User: The target is a DUF5004 domain-containing protein from Pontibacter: MRKLLLLPILVMLVTFTSCKDDEAEPFVETPLDLELKGNWENFETVAVFIDGQDKVAHTDTSRAVVKHSFNKPNMKMVHSVSGQEATVNYALPDSSGTRYIVISDSQNNQDVFEIKSLTATDMVWEKVVRYASYKKDDTYITSRRGTWTYKFRKVE

The starting nanobody, numbered sequentially like the target, is: QVQLVETGGGLVQAGGSLRLSCAASGNISSFINLGWYRQAPGKQRELVAAIDSRGSTDYADSVQGRFTISRDNAKNAVYLQMNSLTPEDTAVYFCNARRPPPVDWDYLADYWGQGTQVTVSS

Here is the predicted structure of the unmutated complex.
């Protein structure tokens, strides 16, 4: 499901009608901006699938390592085994309480993840997916929802 | 990238039927999950119907028995047959295609169409 794309605070932070009038970028890096900036590895992703009776129906775990480089507005990813690369945009909207990262592409499609924890060395994101499917015996089974948890470690 | 285009929306009287179609511009055989969502004014987008690669379906309770989702991988298309429509079905309907969850970087795994309006009158 697409979340609200009209976050007024985010629009206020990145709106430049004539970017040339302000040579310096007119935003203040937040503590979250500074904590995230740099290089991280996603080293574990767990997808938990919940059936219609609120029971865990299935769990998938990946331990593939994907390097992430955060240099606002770009998040660059490199899969450590295949060498595949991708770059998308990210934003850290200012919200009271719960912290989020918003991932987007050039066509303004978005994914939103909650930042469950962030320390100098470790980070965890969570995404809740309504109507999620997992593979069983070469077929896909649909569950009512899934929860994806992404674990990162800081690298240099 | 896959682009999705919905057609078949329009104005219909209560009790009537509509058939929505979603055409994909890319290869959808690699997607395991296709679906229809809807968003009424002032409400959040909600799942209406979904179909997996085996043809297994799931429906929102509010549409069970009235709506039927189907897919045609050879034509790169997904369909929603909507019967016994009521004014509560009025919404913009969105086609969705989801890649298998690549558990290592599952960002922007959902593809969406721009939507088609369905309006059910009186």
């Amino acid at each position: 499901m697409r979340k609200l794309l009209l976050l007024p605070i985010l629009v206020m932070l990145v709106t430049f009608t004539s970017c040339k009038d302000d040579e310096a970028e007119p935003f203040v890096e937040t503590p979250l901006d500074l904590e995230l900036k740099g290089n991280w590895e996603n080293f574990e992703t767990v997808a938990v699938f919940i059936d219609g009776q609120d029971k865990v129906a299935h769990t998938d775990t990946s331990r593939a390592v994907v390097k992430h480089s955060f240099n606002k507005p770009n998040m660059k990813m490199v899969h450590s085994v295949s060498g595949q690369e991708a770059t998308v945009n990210y934003a850290l909207p200012d919200s009271s309480g719960t912290r989020y990262i918003v991932i987007s592409d050039s066509q303004n499609n978005q994914d939103v993840f909650e930042i469950k924890s962030l320390t100098a060395t470790d980070m965890v994101w969570e995404k809740v997916v309504r109507y999620a499917s997992y593979k069983k015996d070469d077929t896909y089974i649909t569950s009512r929802r899934g929860t994806w948890t992404y674990k990162f470690r800081k690298v240099e | 990238q896959v682009q999705l285009v919905e057609t078949g929306g329009g104005l219909v009287q209560a009790g009537g039927s509509l058939r929505l179609s979603c055409a994909a511009s890319g290869n959808i055989s690699s997607f395991i999950n296709l679906g229809w969502y809807r968003q009424a004014p002032g409400k959040q987008r909600e799942l209406v119907a979904a179909i997996d690669s085996r043809g297994s379906t799931d429906y929102a309770d509010s549409v069970q028995g009235r709506f039927t989702i189907s897919r045609d991988n050879a034509k790169n298309a997904v369909y929603l047959q909507m019967n016994s429509l009521t004014p509560e079905d009025t919404a913009v309907y969105f086609c969705n295609a989801r890649r298998p969850p690549p558990v290592d970087w599952d960002y922007l795994a959902d593809y969406w169409g721009q939507g088609t309006q369905v309006t059910v009158s009186s």

Model: Every structure and every effect on binding described here comes from computation, not experiment.

User: The first trial changes the binder's D58, a CDR2 residue resting against target Y131. Is predicted binding tighter or looser after D58→T?

Model: Looser. No reliable pose emerges, so the cause is unclear. The starting design remains the baseline, the best so far, which only an improvement replaces.

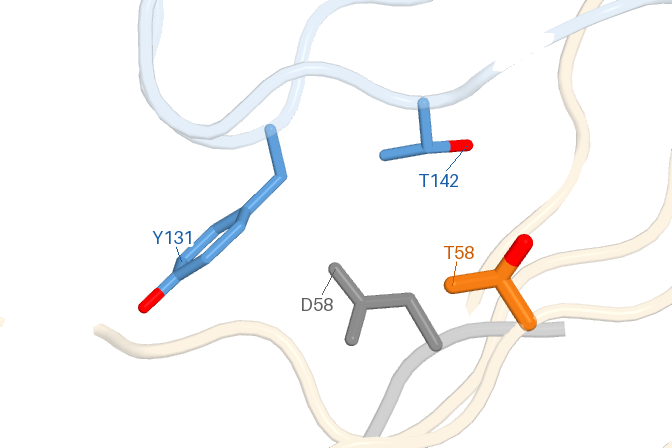
D58→T near target Y131 and T142, with the old side chain gray, the new one orange and target residues blue. In every panel, a dashed line is a polar contact in that particular model; the discussion ignores those that don't recur across predictions.

User: The binder's L34, in CDR1, has no lasting target contact. Is L34→M predicted to be enhancing, neutral or detrimental for affinity?

Model: Enhancing, and M34 joins the baseline. It makes no steady contact either, but binder Q1, R98 and W105 gain packing on target Q107, V129 and E85, respectively. The effect is probably indirect, perhaps through how the loops settle.

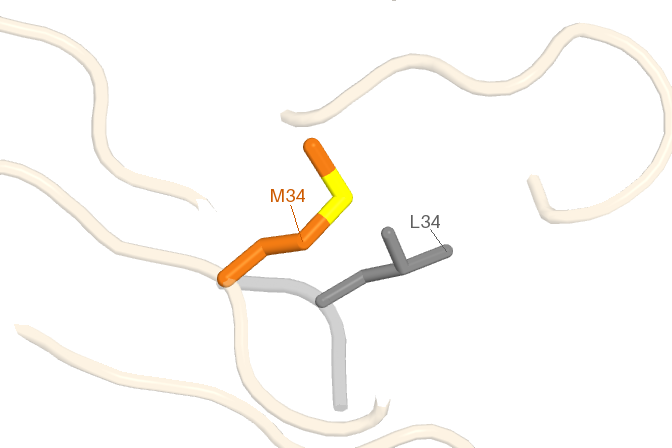
L34→M, with no target residue close enough to draw.

User: In CDR3, binder Y107 hydrogen-bonds to target H68 and packs against it, M75, M77, F113, W125 and Y150. What does Y107→D do to predicted affinity?

Model: It reduces it sharply, leaving no trustworthy pose. A short, charged side chain probably cannot fill this largely hydrophobic pocket, and would be costly to strip of water. Y107 stays.

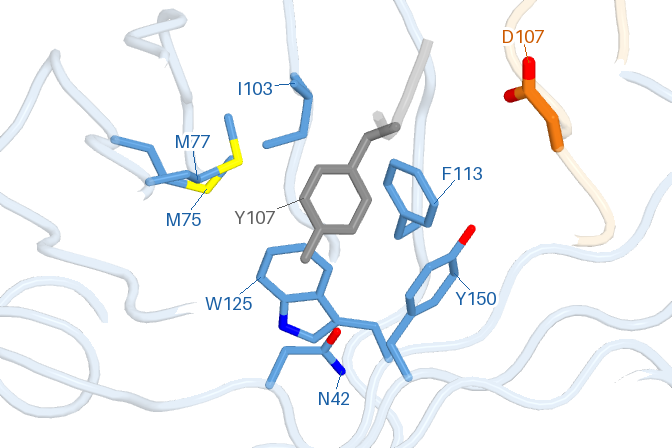
Y107→D, laid onto the earlier pose, among target residues including M75, M77, F113 and W125.

User: Say whether Y107→F, in that same pocket, raises predicted binding.

Model: It doesn't; it lowers it. Phenylalanine packs against the same residues but cannot hydrogen-bond to target H68, suggesting that tyrosine's hydroxyl matters alongside its ring.

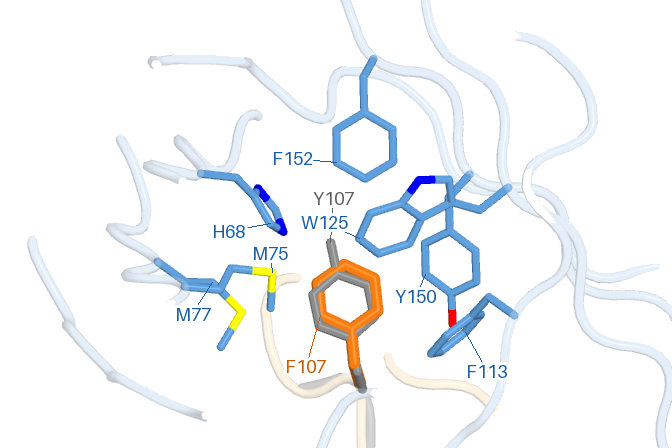
Y107→F with target H68, M75, M77, F113, W125, Y150 and F152.

User: In the binder's CDR3, P101 packs on target F49 and W148, while D110 forms a salt bridge with target K127 but sits near the like-charged D111. Tighter or looser in the model after P101→Q with D110→N?

Model: Tighter, and both enter the baseline. Q101 has no steady contact here. N110 hydrogen-bonds to target D111 and pairs backbones with target Q110. Relieving charge repulsion could help, as could freeing the loop from proline, but this trial cannot separate them.

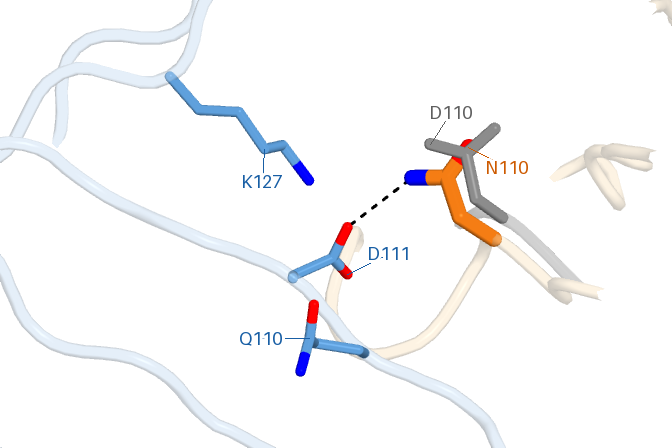
D110→N with target Q110, D111 and K127.

User: Binder D58 now has a salt bridge to target R130 besides touching Y131, and N110 has those hydrogen bonds. How would you classify the predicted effect of D58→V with N110→G?

Model: Neutral, so neither is kept. V58 still packs on target Y131 without the salt bridge, and G110 only grazes target N109. The lost polar contacts may be dispensable, or the changes may offset each other.

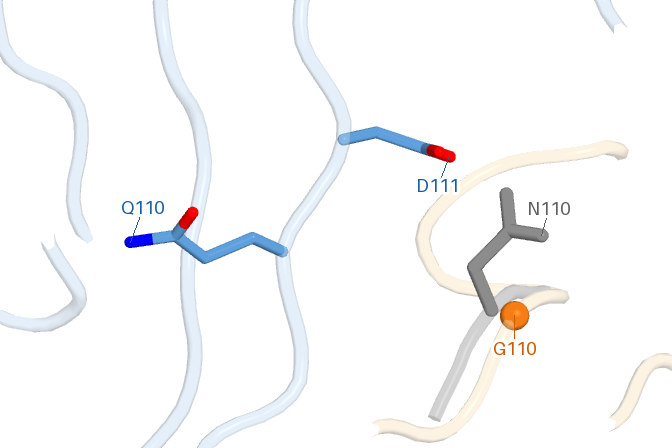
N110→G with target Q110 and D111.

User: Binder Q101 has no steady partner in this baseline. What is Q101→W expected to do to affinity?

Model: Reduce it. Tryptophan packs on target T45, A47, F49, D60 and W148, and hydrogen-bonds to D60 and the S133 backbone. However, binder V103 loses target D60 and S62, and binder N33 loses its hydrogen bond to target Y131. The bulky ring seems to displace useful contacts.

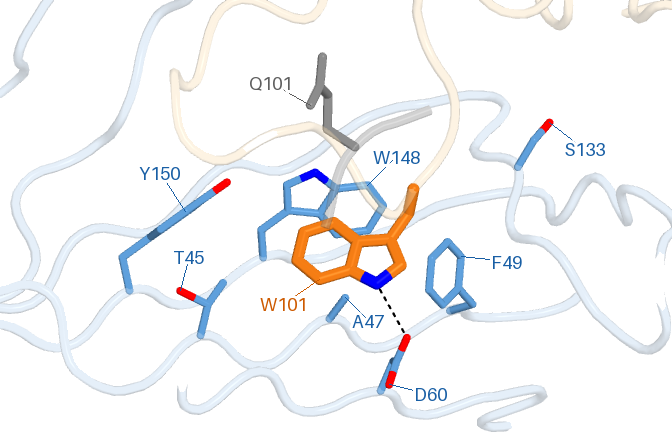
Q101→W, with the old binder laid onto the new pose, near target T45, F49, D60 and W148.

User: Back to binder D58, which contacts target R130 and Y131. Does D58→E raise computed binding?

Model: It doesn't; binding is flat. Glutamate keeps the packing on target Y131 and loses the salt bridge, which suggests that bridge contributes little.

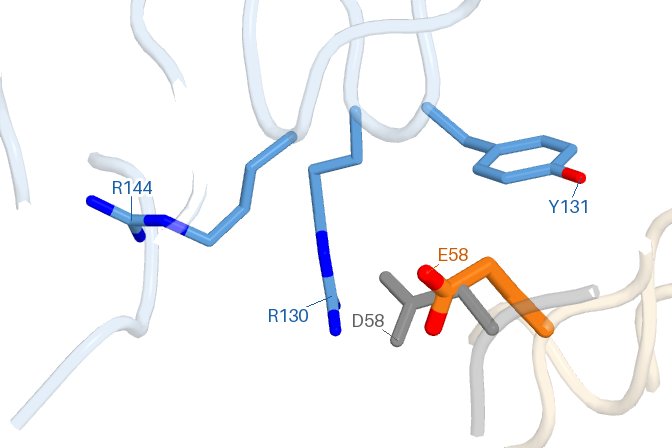
D58→E with target R130, Y131 and R144.

User: Binder D106, in CDR3, forms a salt bridge with target K127. Is binding predicted to be tighter or looser after D106→S?

Model: Neither, really. Serine only brushes target D111, F113 and Y150. This salt bridge also looks expendable, though the baseline keeps D106.

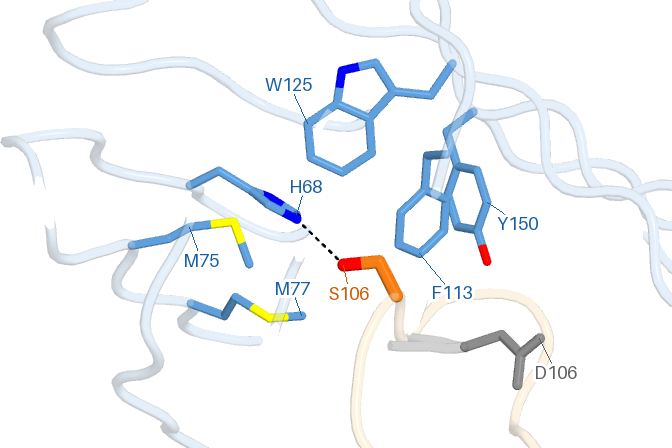
D106→S, with the old binder laid onto the new pose, near target residues including F113, W125 and Y150.

User: Classify the predicted effect of D58→W, again replacing the binder's aspartate beside target R130 and Y131.

Model: Enhancing, and W58 goes into the baseline. It packs on target Y131 without the salt bridge, and binder V103 gains a backbone hydrogen bond to target T45. A broad aromatic ring plausibly covers the tyrosine better than the smaller side chains tried here.

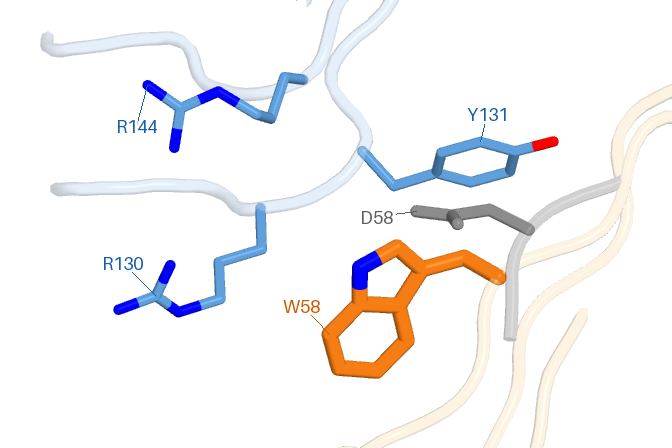
D58→W with target R130, Y131 and R144.

User: Binder A109, in CDR3, hydrogen-bonds through its backbone to target D111. What does A109→H do to modelled affinity?

Model: It reduces it. That bond survives, but the binder's framework residue W112 loses its hydrogen bond to the target's Q110 backbone. The larger side chain may unsettle this closely fitted stretch.

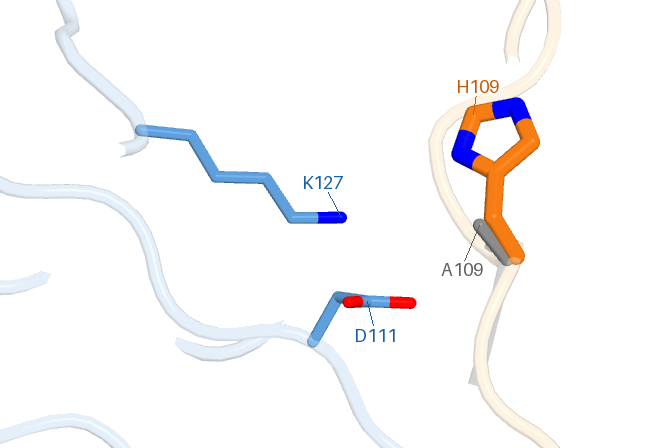
A109→H with target D111 and K127.

User: Binder N110 pairs backbones with target Q110, and both hydrogen-bonds to and packs on target D111. Say whether reverting it alone, N110→D, raises predicted binding.

Model: It doesn't; binding is about level, and N110 stays. Aspartate loses those bonds and faces the like charge of target D111, while binder D104 gains a hydrogen bond to target S62. Asparagine alone therefore seems unlikely to explain the earlier paired gain.

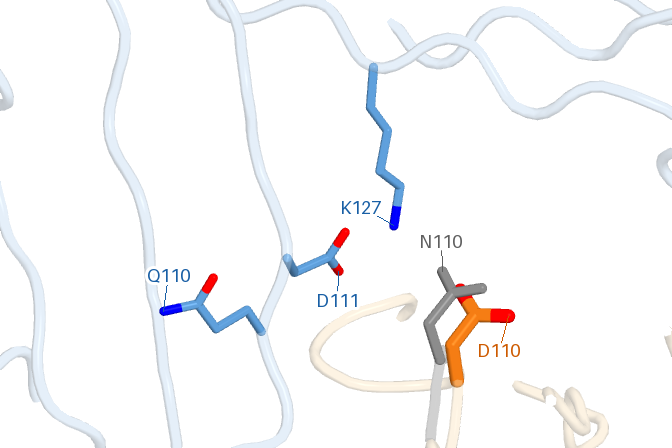
N110→D with target Q110, D111 and K127.

User: Binder Y111, in CDR3, lies against target N109. Tighter or looser in the prediction after Y111→E?

Model: Looser. Glutamate hydrogen-bonds to target N109, but binder N110 loses its backbone bond to target D111. Losing the ring's packing and adding charge near an acidic residue may outweigh the new bond.

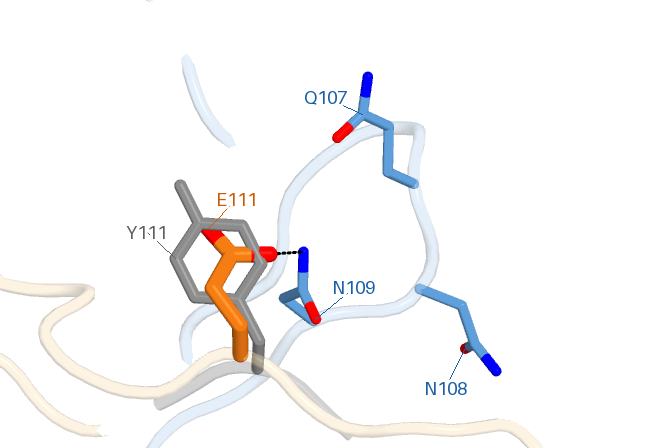
Y111→E with target Q107, N108 and N109.

User: Binder Q101 now packs on target K127 and W148, with a backbone hydrogen bond to W148, and N110 holds target Q110 and D111. Is Q101→W with N110→D predicted to be enhancing, neutral or detrimental?

Model: Strongly detrimental. W101 again spreads over the patch around target T45 and D60, and binder V103 loses both. D110 gives up asparagine's hydrogen bonds. Since N110→D alone is neutral, tryptophan is the likelier cause, perhaps aggravated by the pairing.

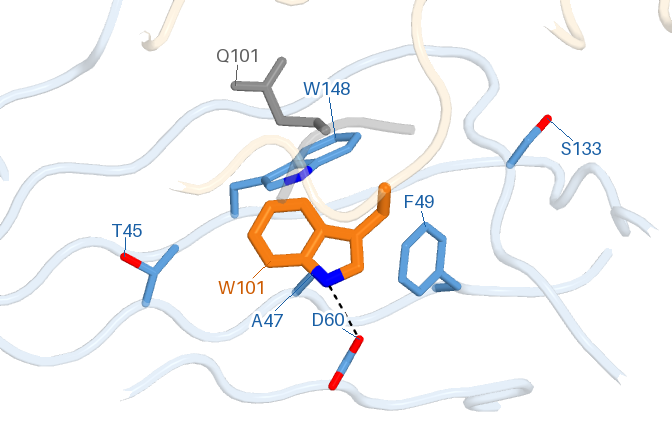
Q101→W, with the old binder laid onto the new pose, near target T45, F49, D60 and W148.

User: Binder D52, in CDR2, hydrogen-bonds to target T142. What does D52→Q do to predicted affinity?

Model: It reduces it greatly. Glutamine hardly reaches a contact with target T142, the pose shifts, and binder A50 and W58 both come off target Y131. The aspartate's bond may hold CDR2 in place.

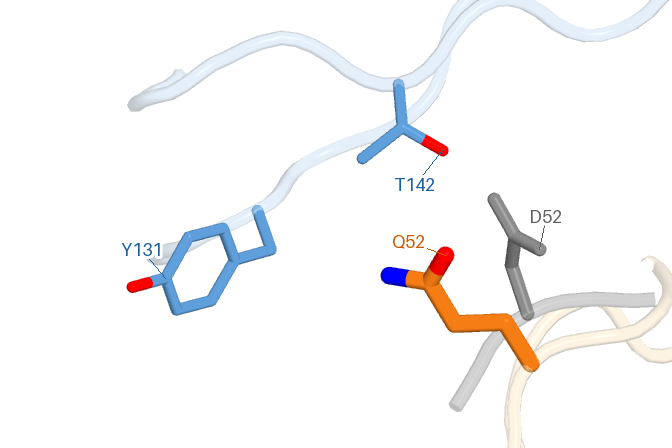
D52→Q with target Y131 and T142.

User: Does D52→E, keeping the charge at that T142 contact, raise predicted binding?

Model: It doesn't; it lowers it a great deal. Glutamate finds no stable partner, and binder A50 and W58 again lose target Y131. Charge is evidently not enough; aspartate's shorter reach probably matters.

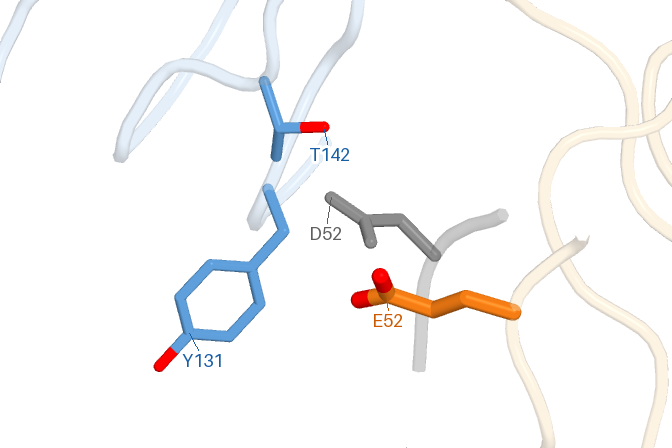
D52→E with target Y131 and T142.

User: Binder Q101 still contacts target K127 and W148, and N110 target Q110 and D111. Is modelled binding tighter or looser after Q101→P with N110→D?

Model: Much looser. Proline touches target W148 but lacks the backbone hydrogen bond and the K127 contact, while D110 again sits near target D111. With N110→D neutral alone, this points to position 101, where proline's rigid backbone, unable to donate a hydrogen bond, may fit poorly.

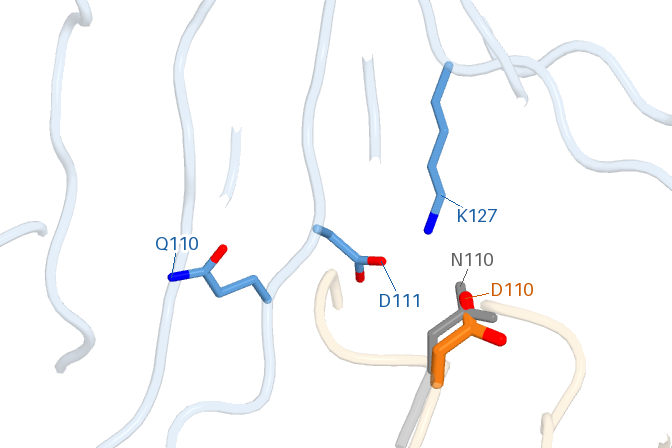
N110→D with target Q110, D111 and K127.

User: Classify the predicted effect of Q101→M alone, replacing the binder's glutamine against target K127 and W148.

Model: Neutral, so Q101 stays. Methionine packs on both and on target F113, though the backbone hydrogen bond to W148 is gone. A flexible, unbranched side chain seems to suit this spot, whether polar or not.

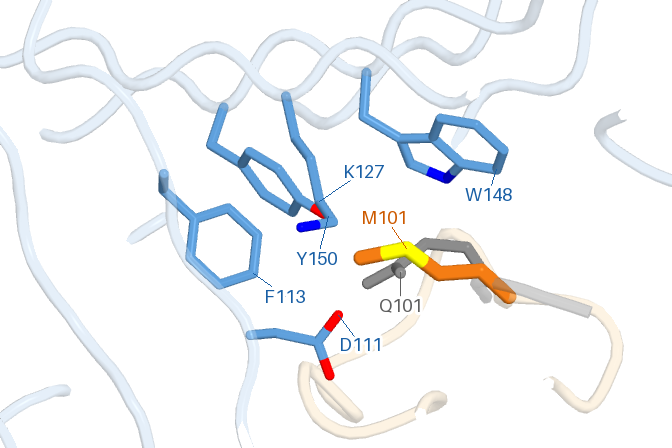
Q101→M with target D111, F113, K127, W148 and Y150.

User: Which design is best overall, and what does this target want from a binder?

Model: The best carries L34→M, D58→W, P101→Q and D110→N: QVQLVETGGGLVQAGGSLRLSCAASGNISSFINMGWYRQAPGKQRELVAAIDSRGSTWYADSVQGRFTISRDNAKNAVYLQMNSLTPEDTAVYFCNARRPQPVDWDYLANYWGQGTQVTVSS

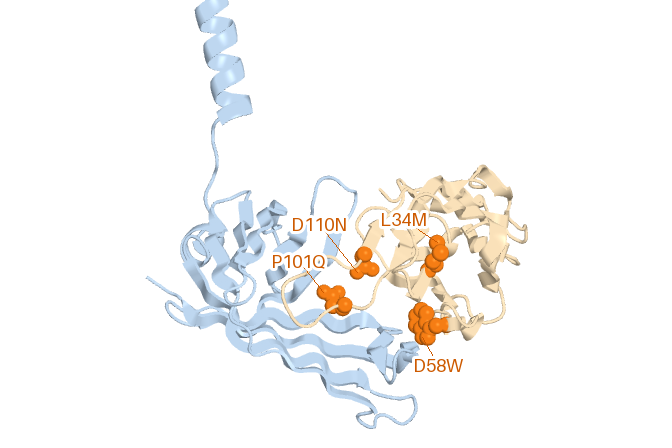
The final complex, with the target pale blue, the binder pale orange and side chains that differ from the start as orange spheres.

It is predicted to bind far better than the start, with a moderately confident interface.

The predictions favor a tyrosine at binder 107, filling the target's hydrophobic pocket and hydrogen-bonding to H68. In CDR2, they favor a short aspartate at 52 for target T142 and a large aromatic at 58 for target Y131. They also prefer glutamine or methionine at binder 101, methionine at 34, a small residue at 109 and tyrosine over glutamate at 111. Binder 106 and 110 are more tolerant.

Binder N33 and R98 also hold target Y131, and binder W105 and L108 pack around target M77 and I103, respectively, though no trial changes them.

The predictions argue against removing the ring or hydroxyl at binder 107, lengthening 52, or placing proline or tryptophan at 101. Extra contacts are a poor bargain here when they displace those the neighboring residues already make.